Engineer: How does a nanobody grip a site where an exposed, greasy loop sits near charged and polar side chains? The target is a DUF3568 family protein from Pseudomonadota.

Target: MMRQVCNALLIASLTILTGCDPLSLTALGVGAGAGINHTVNGYTYHTFSEALPRVKQAALVALKRMSIKVESTEKNGVFETINAKSSGRSIELELEVISPKVTRLRSVARKNPFVMDSATAEEVIAQTRRALKG

Starting nanobody, numbered sequentially along the chain: QVQLVESGGGLVQAGGSLRLSCAASGLSISNAHLGWFRQAPGKEREFVAAISVGGSTYYADSVKGRFTISRDNSKNTQYLQMNSLKPEDTAVYYCAAKDTSPYDPADKKQYWGQGTQVTVSS

Backbone model:
Amino acid sequence: MMRQVCNALLIASLTILTGCDPLSLTALGVGAGAGINHTVNGYTYHTFSEALPRVKQAALVALKRMSIKVESTEKNGVFETINAKSSGRSIELELEVISPKVTRLRSVARKNPFVMDSATAEEVIAQTRRALKG
Amino acid sequence: QVQLVESGGGLVQAGGSLRLSCAASGLSISNAHLGWFRQAPGKEREFVAAISVGGSTYYADSVKGRFTISRDNSKNTQYLQMNSLKPEDTAVYYCAAKDTSPYDPADKKQYWGQGTQVTVSS
């Protein structure tokens, strides 16, 4: 029986509790919680339920807290980009207007043009989230 | 079809110098970040040097002060000048290019050469 095959695979314990309902487990465990940060090709994305100006100010606070110096900002349509630098790192933050109260932030940190620093990129997002809380 | 072809590798004694070249075809290096990586037997490929589109240079700590990356856009070629070579510099050296012409990160392609052997004897 399908249920008993799942239970027989559960003799190894933990695995089958997750595998018998692929739609429910996938939607529950991965999509909702993991959607906070989304990394593609070393670029870390996070969508905030905040207007771009508020996310931008929080990102600037985050960079200051991390001792990362802003070098420039620019606007291009629905995008605003913050270029910043610290010792041995370049950081690029791109803020995209998704809607009037929804902003997507792309965080990229690099040691050089070929080597990314995803830990720094993720920390900038984490500090931006903290700045929005308070 | 993009090709990167390394040359200038070989056998050299410790303390000596080599200049590696990487000629590109099918890609204008003027729109690319350029770099060198190396892989010693039994080790993972490691970063050596890079030069950005804008001309900024980057070096691994182990080669800083000894190696110099440069580019010649008119010859579509990048170079790695390697001075004060040590036995631990022995590796296959690969050139790389990252095309910056596309805006979207998913469309930026990274190309590799086939590698050139550098052997530094004591």
């Amino acid at each position: 029986m399908m249920r008993q095959v799942c239970n027989a695979l559960l003799i190894a314990s933990l695995t089958i509790l997750t595998g018998c309902d692929p739609l429910s487990l996938t939607a529950l465990g991965v999509g909702a919680g993991a959607g906070i940060n989304h990394t593609v090709n070393g670029y870390t994305y996070h969508t905030f339920s905040e207007a771009l100006p508020r996310v931008k100010q929080a990102a600037l606070v985050a960079l200051k807290r991390m001792s990362i110096k802003v070098e420039s900002t620019e606007k291009n349509g629905v995008f605003e980009t913050i270029n910043a630098k610290s010792s041995g790192r370049s950081i690029e933050l791109e803020l995209e207007v998704i809607s009037p109260k929804v902003t997507r932030l792309r965080s990229v940190a690099r040691k050089n043009p070929f080597v990314m620093d995803s830990a720094t990129a993720e920390e900038v997002i984490a500090q931006t989230r903290r700045a929005l809380k308070g | 079809q993009v090709q990167l072809v390394e040359s200038g590798g070989g056998l050299v004694q410790a303390g000596g110098s080599l200049r590696l070249s990487c000629a590109a075809s099918g890609l204008s290096i003027s729109n690319a970040h350029l770099g060198w990586f190396r892989q010693a037997p039994g080790k993972e490929r490691e970063f050596v040097a890079a030069i950005s589109v804008g001309g900024s240079t980057y070096y691994a700590d182990s080669v800083k002060g000894r190696f110099t990356i440069s580019r010649d856009n008119s010859k579509n070629t990048q170079y790695l000048q390697m001075n004060s070579l040590k036995p631990e510099d022995t590796a296959v050296y690969y050139c790389a290019a990252k095309d910056t012409s596309p805006y979207d990160p998913a469309d930026k392609k990274q190309y590799w050469g086939q590698g050139t052997q550098v052997t530094v004897s004591s």

Analyst: All structures and binding effects here are computed estimates, untested by experiment. Initially, binder H33, F37, A50, A96, K98 and Q110 surround target F114. Binder F47 and Y58 touch neighboring loop residues, while CDR3 reaches target Y43 and E94.

Engineer: Binder S101, in CDR3, has no steady target contact. Would S to T at position 101 likely compromise the hold?

Analyst: Unlikely; the predicted hold stays about the same. Threonine finds no partner either, and serine stays.

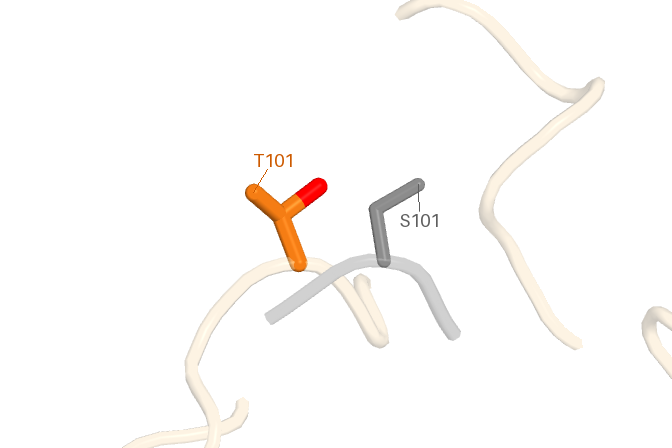
S to T at position 101, with the old side chain gray and the new orange; target residues, blue in close-ups, are too distant to appear. The close-ups each come from a single predicted structure, whose polar contacts are dashed; some don't hold up in repeat predictions, and the text doesn't count them.

Engineer: Should I expect a boost from L to I at position 34, Y to R at position 103 and K to D at position 108 together? In CDR1, L34 grazes target F114; in CDR3, Y103 hydrogen-bonds to target E94 and K108 has no steady partner.

Analyst: Yes, a boost is predicted, and all three carry forward. I34 still grazes target F114, R103 has no steady contact, and D108 brushes target N41. Binder D104 gains a salt bridge to target R106, binder A106 a backbone hydrogen bond to target N41, and binder F37 contact with target V115. Binder K98 also escapes the like charge of target R110. CDR3 may sit better, but no single replacement can take credit.

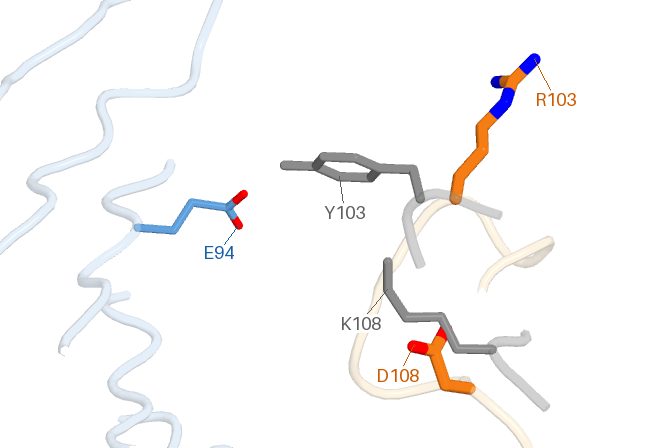
Y to R at position 103 and K to D at position 108, with target E94.

Engineer: In CDR2, S52 brushes target P113 and Y58 rests against target N112 and P113; D104 pairs with target R106. Would S to T at position 52, Y to S at position 58 and D to E at position 104 improve on the best design so far?

Analyst: No, a large setback is predicted. No reliable binding arrangement emerges. Losing the aromatic ring or lengthening the acid could be responsible.

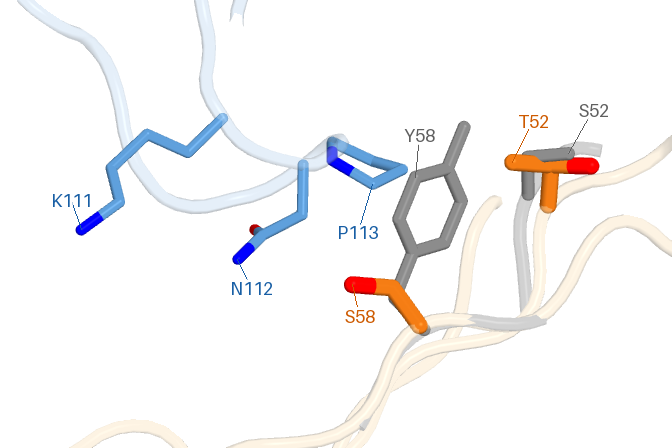
Y to S at position 58 and S to T at position 52, laid onto the earlier pose beside target K111, N112 and P113.

Engineer: Binder D107, in CDR3, lacks a steady partner. Is the interaction likely to be reinforced by D to Y at position 107?

Analyst: Yes, reinforcement is predicted, and the tyrosine is kept. It lies against target V40, probably burying nonpolar surface that a short, charged aspartate cannot.

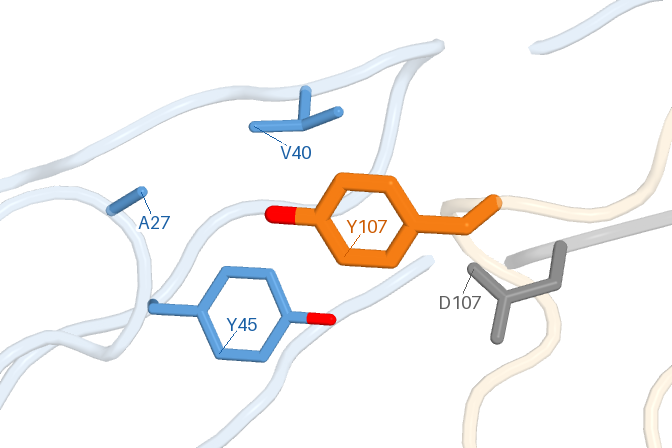
D to Y at position 107, with target A27, V40 and Y45.

Engineer: Binder I34 and G35 graze target F114, while D104 now bonds to target Y45 as well as R106. Does combining I to V at position 34, G to Y at position 35 and D to N at position 104 compromise recognition?

Analyst: Yes, predicted recognition suffers badly, with no convincing placement. Tyrosine may crowd the pocket, and neutral asparagine cannot form the salt bridge, but the effects are not separable.

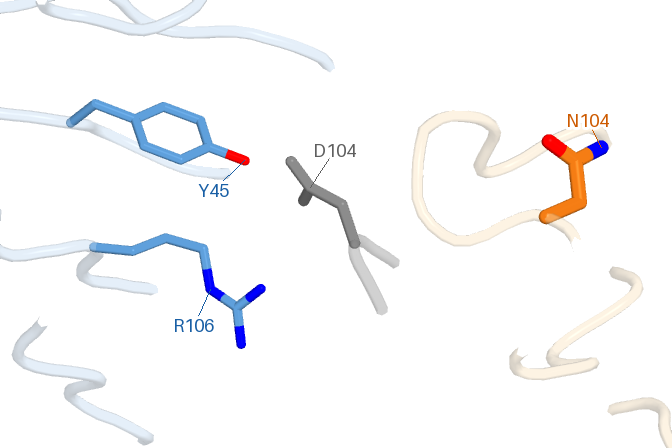
D to N at position 104, laid onto the earlier pose beside target Y45 and R106.

Engineer: A96, at the base of CDR3, touches target F114. With A to V at position 96, would the binder hold on more firmly?

Analyst: Yes, a firmer hold is expected, making this mutant the best design so far. Valine touches the same ring, and its two extra carbons probably fill the pocket more snugly.

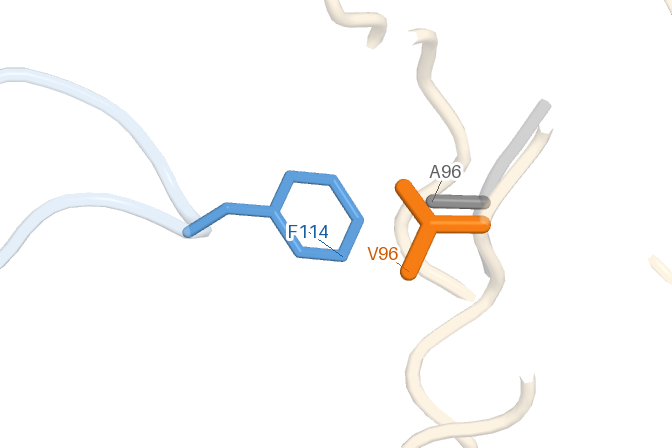
A to V at position 96, with target F114.

Engineer: P105, in CDR3, sits against target Y43 and R106. Would P to I at position 105 likely compromise the hold?

Analyst: Yes, severely, by prediction. Isoleucine only skims target L23 and Y45, the binder shifts, and its D104 loses both bonds. Proline's ring may be shaping CDR3.

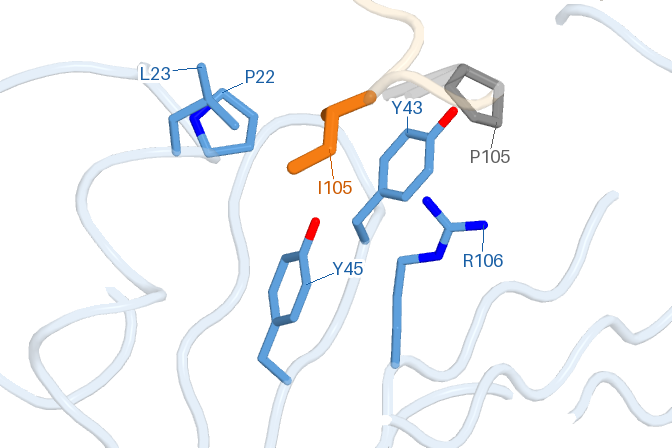
P to I at position 105, with target P22, L23, Y43, Y45 and R106.

Engineer: Should I expect P to A at position 105, a smaller side chain beside target Y43 and R106, to boost binding?

Analyst: No, expect a steep decline. Alanine touches target V40 and Y43 and makes a backbone hydrogen bond to target Y45, but the binder moves and its D104 salt bridge breaks. Excess bulk alone therefore seems not to be the trouble.

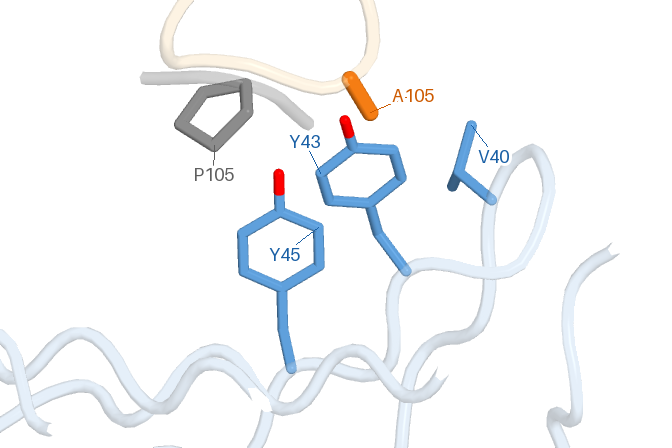
P to A at position 105, with the old binder laid onto the new pose beside target V40, Y43 and Y45.

Engineer: Binder I34 grazes target F114 and V96 presses against it. Binder A106 nestles among target V40, Y43 and Y45 and bonds to target N41. Would a mutant with I to L at position 34, V to A at position 96 and A to I at position 106 be an improvement?

Analyst: No, a major predicted setback. L34 and A96 keep those contacts, but I106 only skims target V40, N41 and Y45, and binder Y107 leaves target V40. Undoing the helpful valine probably contributes, and isoleucine may be too large.

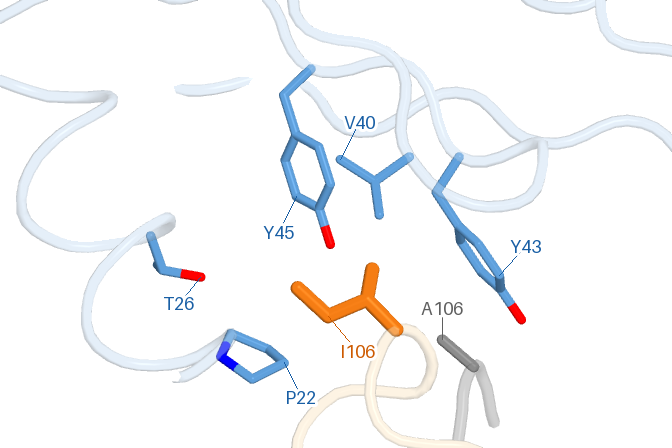
A to I at position 106, with target P22, T26, V40, Y43 and Y45.

Engineer: Binder S52 only brushes target P113. Is S to I at position 52 likely to reinforce the interaction?

Analyst: No, it is predicted to undermine it greatly. Binder I52, F47 and A50 all gain packing against target P113, but binder H33, F47 and Y58 lose target P113, V115 and N112, respectively. The added bulk seems to unsettle the wider grip on the loop.

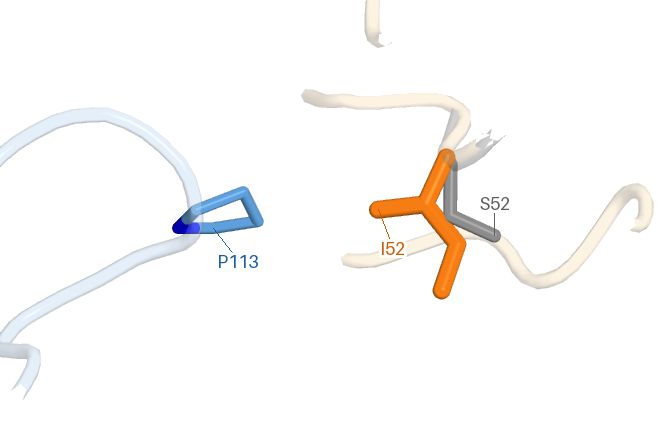
S to I at position 52, with the old binder laid onto the new pose beside target P113.

Engineer: A50, in CDR2, lies against target F114. Does A to H at position 50 compromise recognition?

Analyst: Yes, modelled recognition falls sharply, leaving no trustworthy pose. Histidine probably takes space that the target's ring needs.

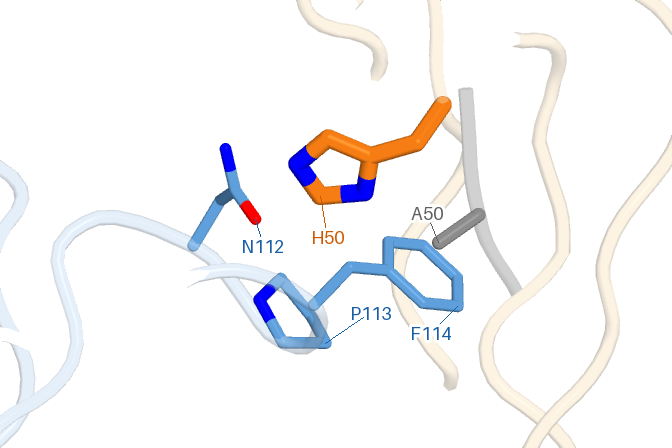
A to H at position 50, with target N112, P113 and F114.

Engineer: Binder R103 has no steady contact. With R to E at position 103, would the hold be firmer?

Analyst: No, it is expected to be far less firm. Glutamate has no partner either, yet binder D104 loses both bonds and binder P105 leaves target Y43. Direct contacts don't explain this; another acid beside D104 may distort CDR3.

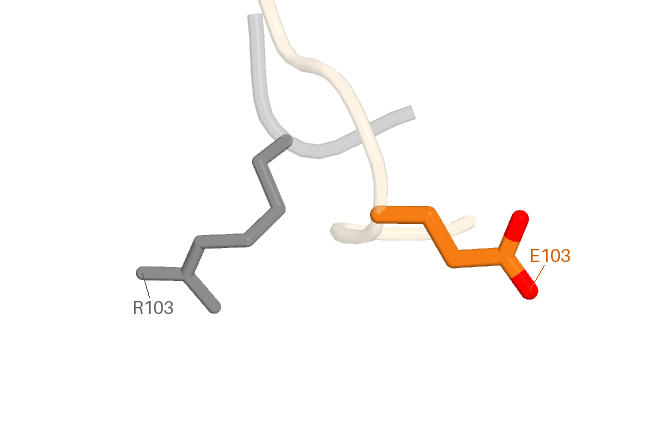
R to E at position 103, with no target residue close enough to draw.

Engineer: Would P to E at position 105, putting an acid where proline meets target Y43 and R106, likely compromise the hold?

Analyst: Yes, the predicted loss is large. Glutamate merely grazes target Y43, the pose changes, and binder D104 loses both partners. Charge apparently cannot substitute for proline's shape.

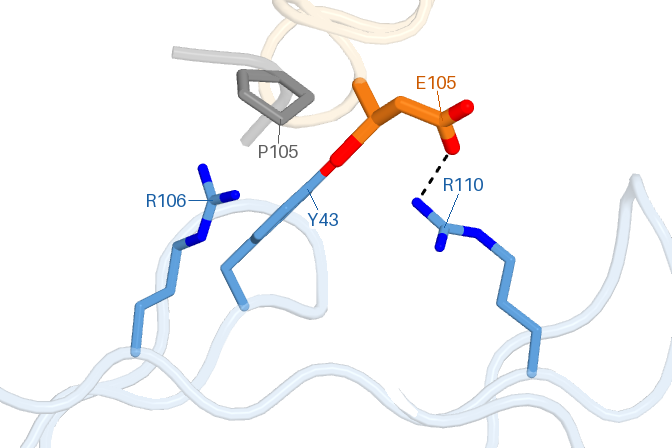
P to E at position 105, with target Y43, R106 and R110.

Engineer: Should I expect a boost from A to L at position 106, where alanine fits against target V40, Y43 and Y45?

Analyst: No, expect a sharp decline. Leucine retains only target V40, and the binder shifts. Its R103 gains a salt bridge to target E94, but its D104 loses both bonds. As with isoleucine, the space appears too tight.

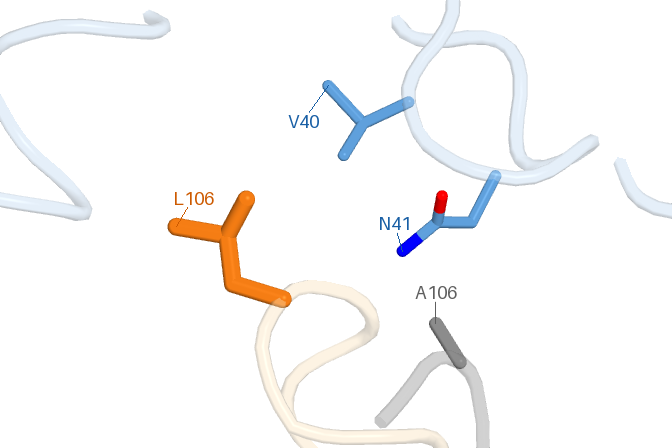
A to L at position 106, with the old binder laid onto the new pose beside target V40 and N41.

Engineer: A97, in CDR3, hardly reaches target F114. Would swapping to the mutant with A to P at position 97 improve our hit?

Analyst: No, a severe setback is predicted, without a dependable pose. Proline removes a backbone hydrogen-bond donor and may deform the base of CDR3.

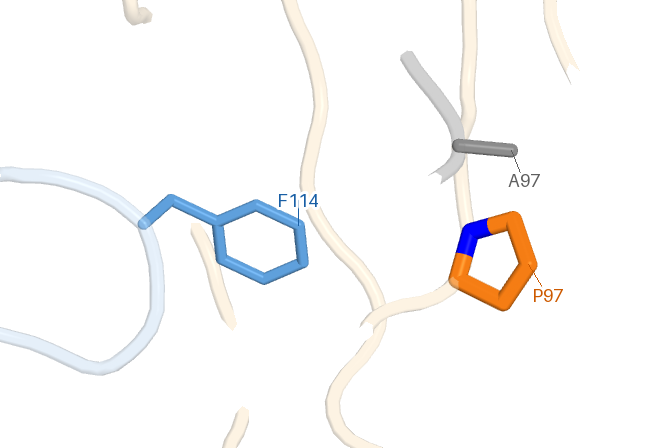
A to P at position 97, with target F114.

Engineer: Is P to V at position 105, similar in size to the proline against target Y43 and R106, likely to reinforce the interaction?

Analyst: No, the modelled interaction is badly undermined. Valine keeps target Y43, and binder R103 and D108 gain bonds to target E94 and Y43, but the binder shifts. Every replacement tried here breaks its D104 salt bridge and brings its K98 near the positive target R110, suggesting that proline's backbone constraint matters.

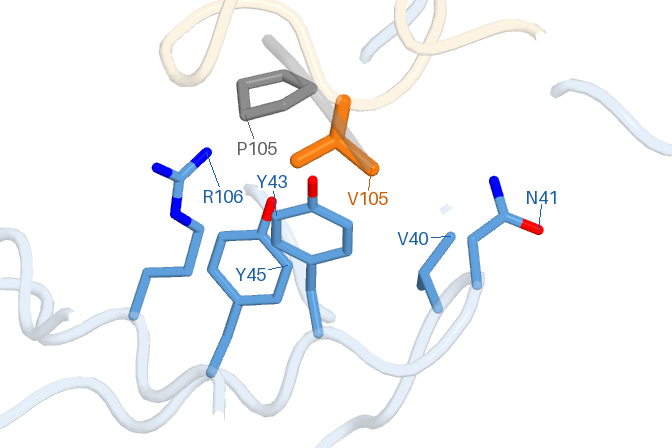
P to V at position 105, with target V40, N41, Y43, Y45 and R106.

Engineer: Binder I34 grazes target F114; K98 lies against that ring and hydrogen-bonds to the backbone of target P113; D104 holds target Y45 and R106. Does combining I to Y at position 34, K to L at position 98 and D to G at position 104 compromise recognition?

Analyst: Yes, predicted recognition is much poorer. Y34 still grazes target F114 and L98 still lies against it, but the hydrogen bond disappears, G104 has no steady partner, and the binder shifts, shedding packing at positions 105 and 106. Lost polar anchors are a plausible cause, though no replacement is isolated.

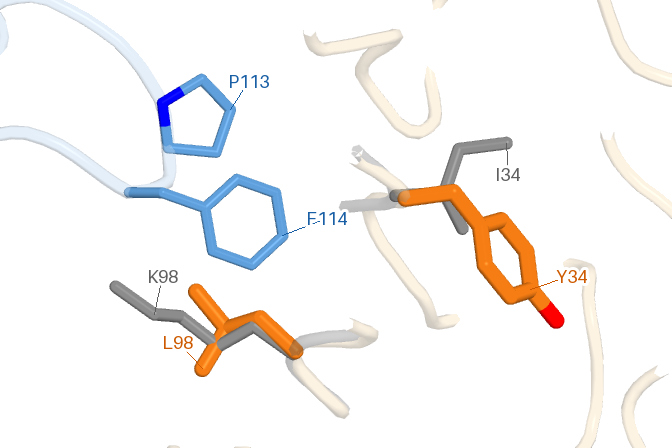
K to L at position 98 and I to Y at position 34, with the old binder laid onto the new pose beside target P113 and F114.

Engineer: Which design is best overall?

Analyst: The one carrying I34, V96, R103, Y107 and D108. It is predicted to bind far better than the start, with moderate confidence in its interface.

Final sequence: QVQLVESGGGLVQAGGSLRLSCAASGLSISNAHIGWFRQAPGKEREFVAAISVGGSTYYADSVKGRFTISRDNSKNTQYLQMNSLKPEDTAVYYCVAKDTSPRDPAYDKQYWGQGTQVTVSS

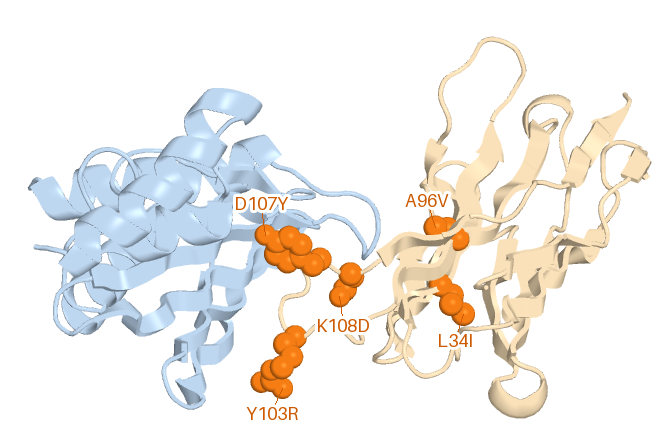
The final complex, with the target pale blue, the binder pale orange and the changed side chains as orange spheres.

Engineer: What does this target want from a binder?

Analyst: The predictions favor a snug pocket for target F114, lined by binder H33, F37, a small A50, V96, K98 and Q110, with aromatic F47 and Y58 against the surrounding loop. Along the target's strands, they favor a precisely shaped CDR3: aspartate at 104 for target Y45 and R106, proline at 105 against target Y43, a small alanine at 106, and tyrosine at 107 over target V40. They argue against bulk at binder positions 50, 52 and 106, proline at 97, glutamate at 103, and replacing proline at 105, even when that brings new contacts.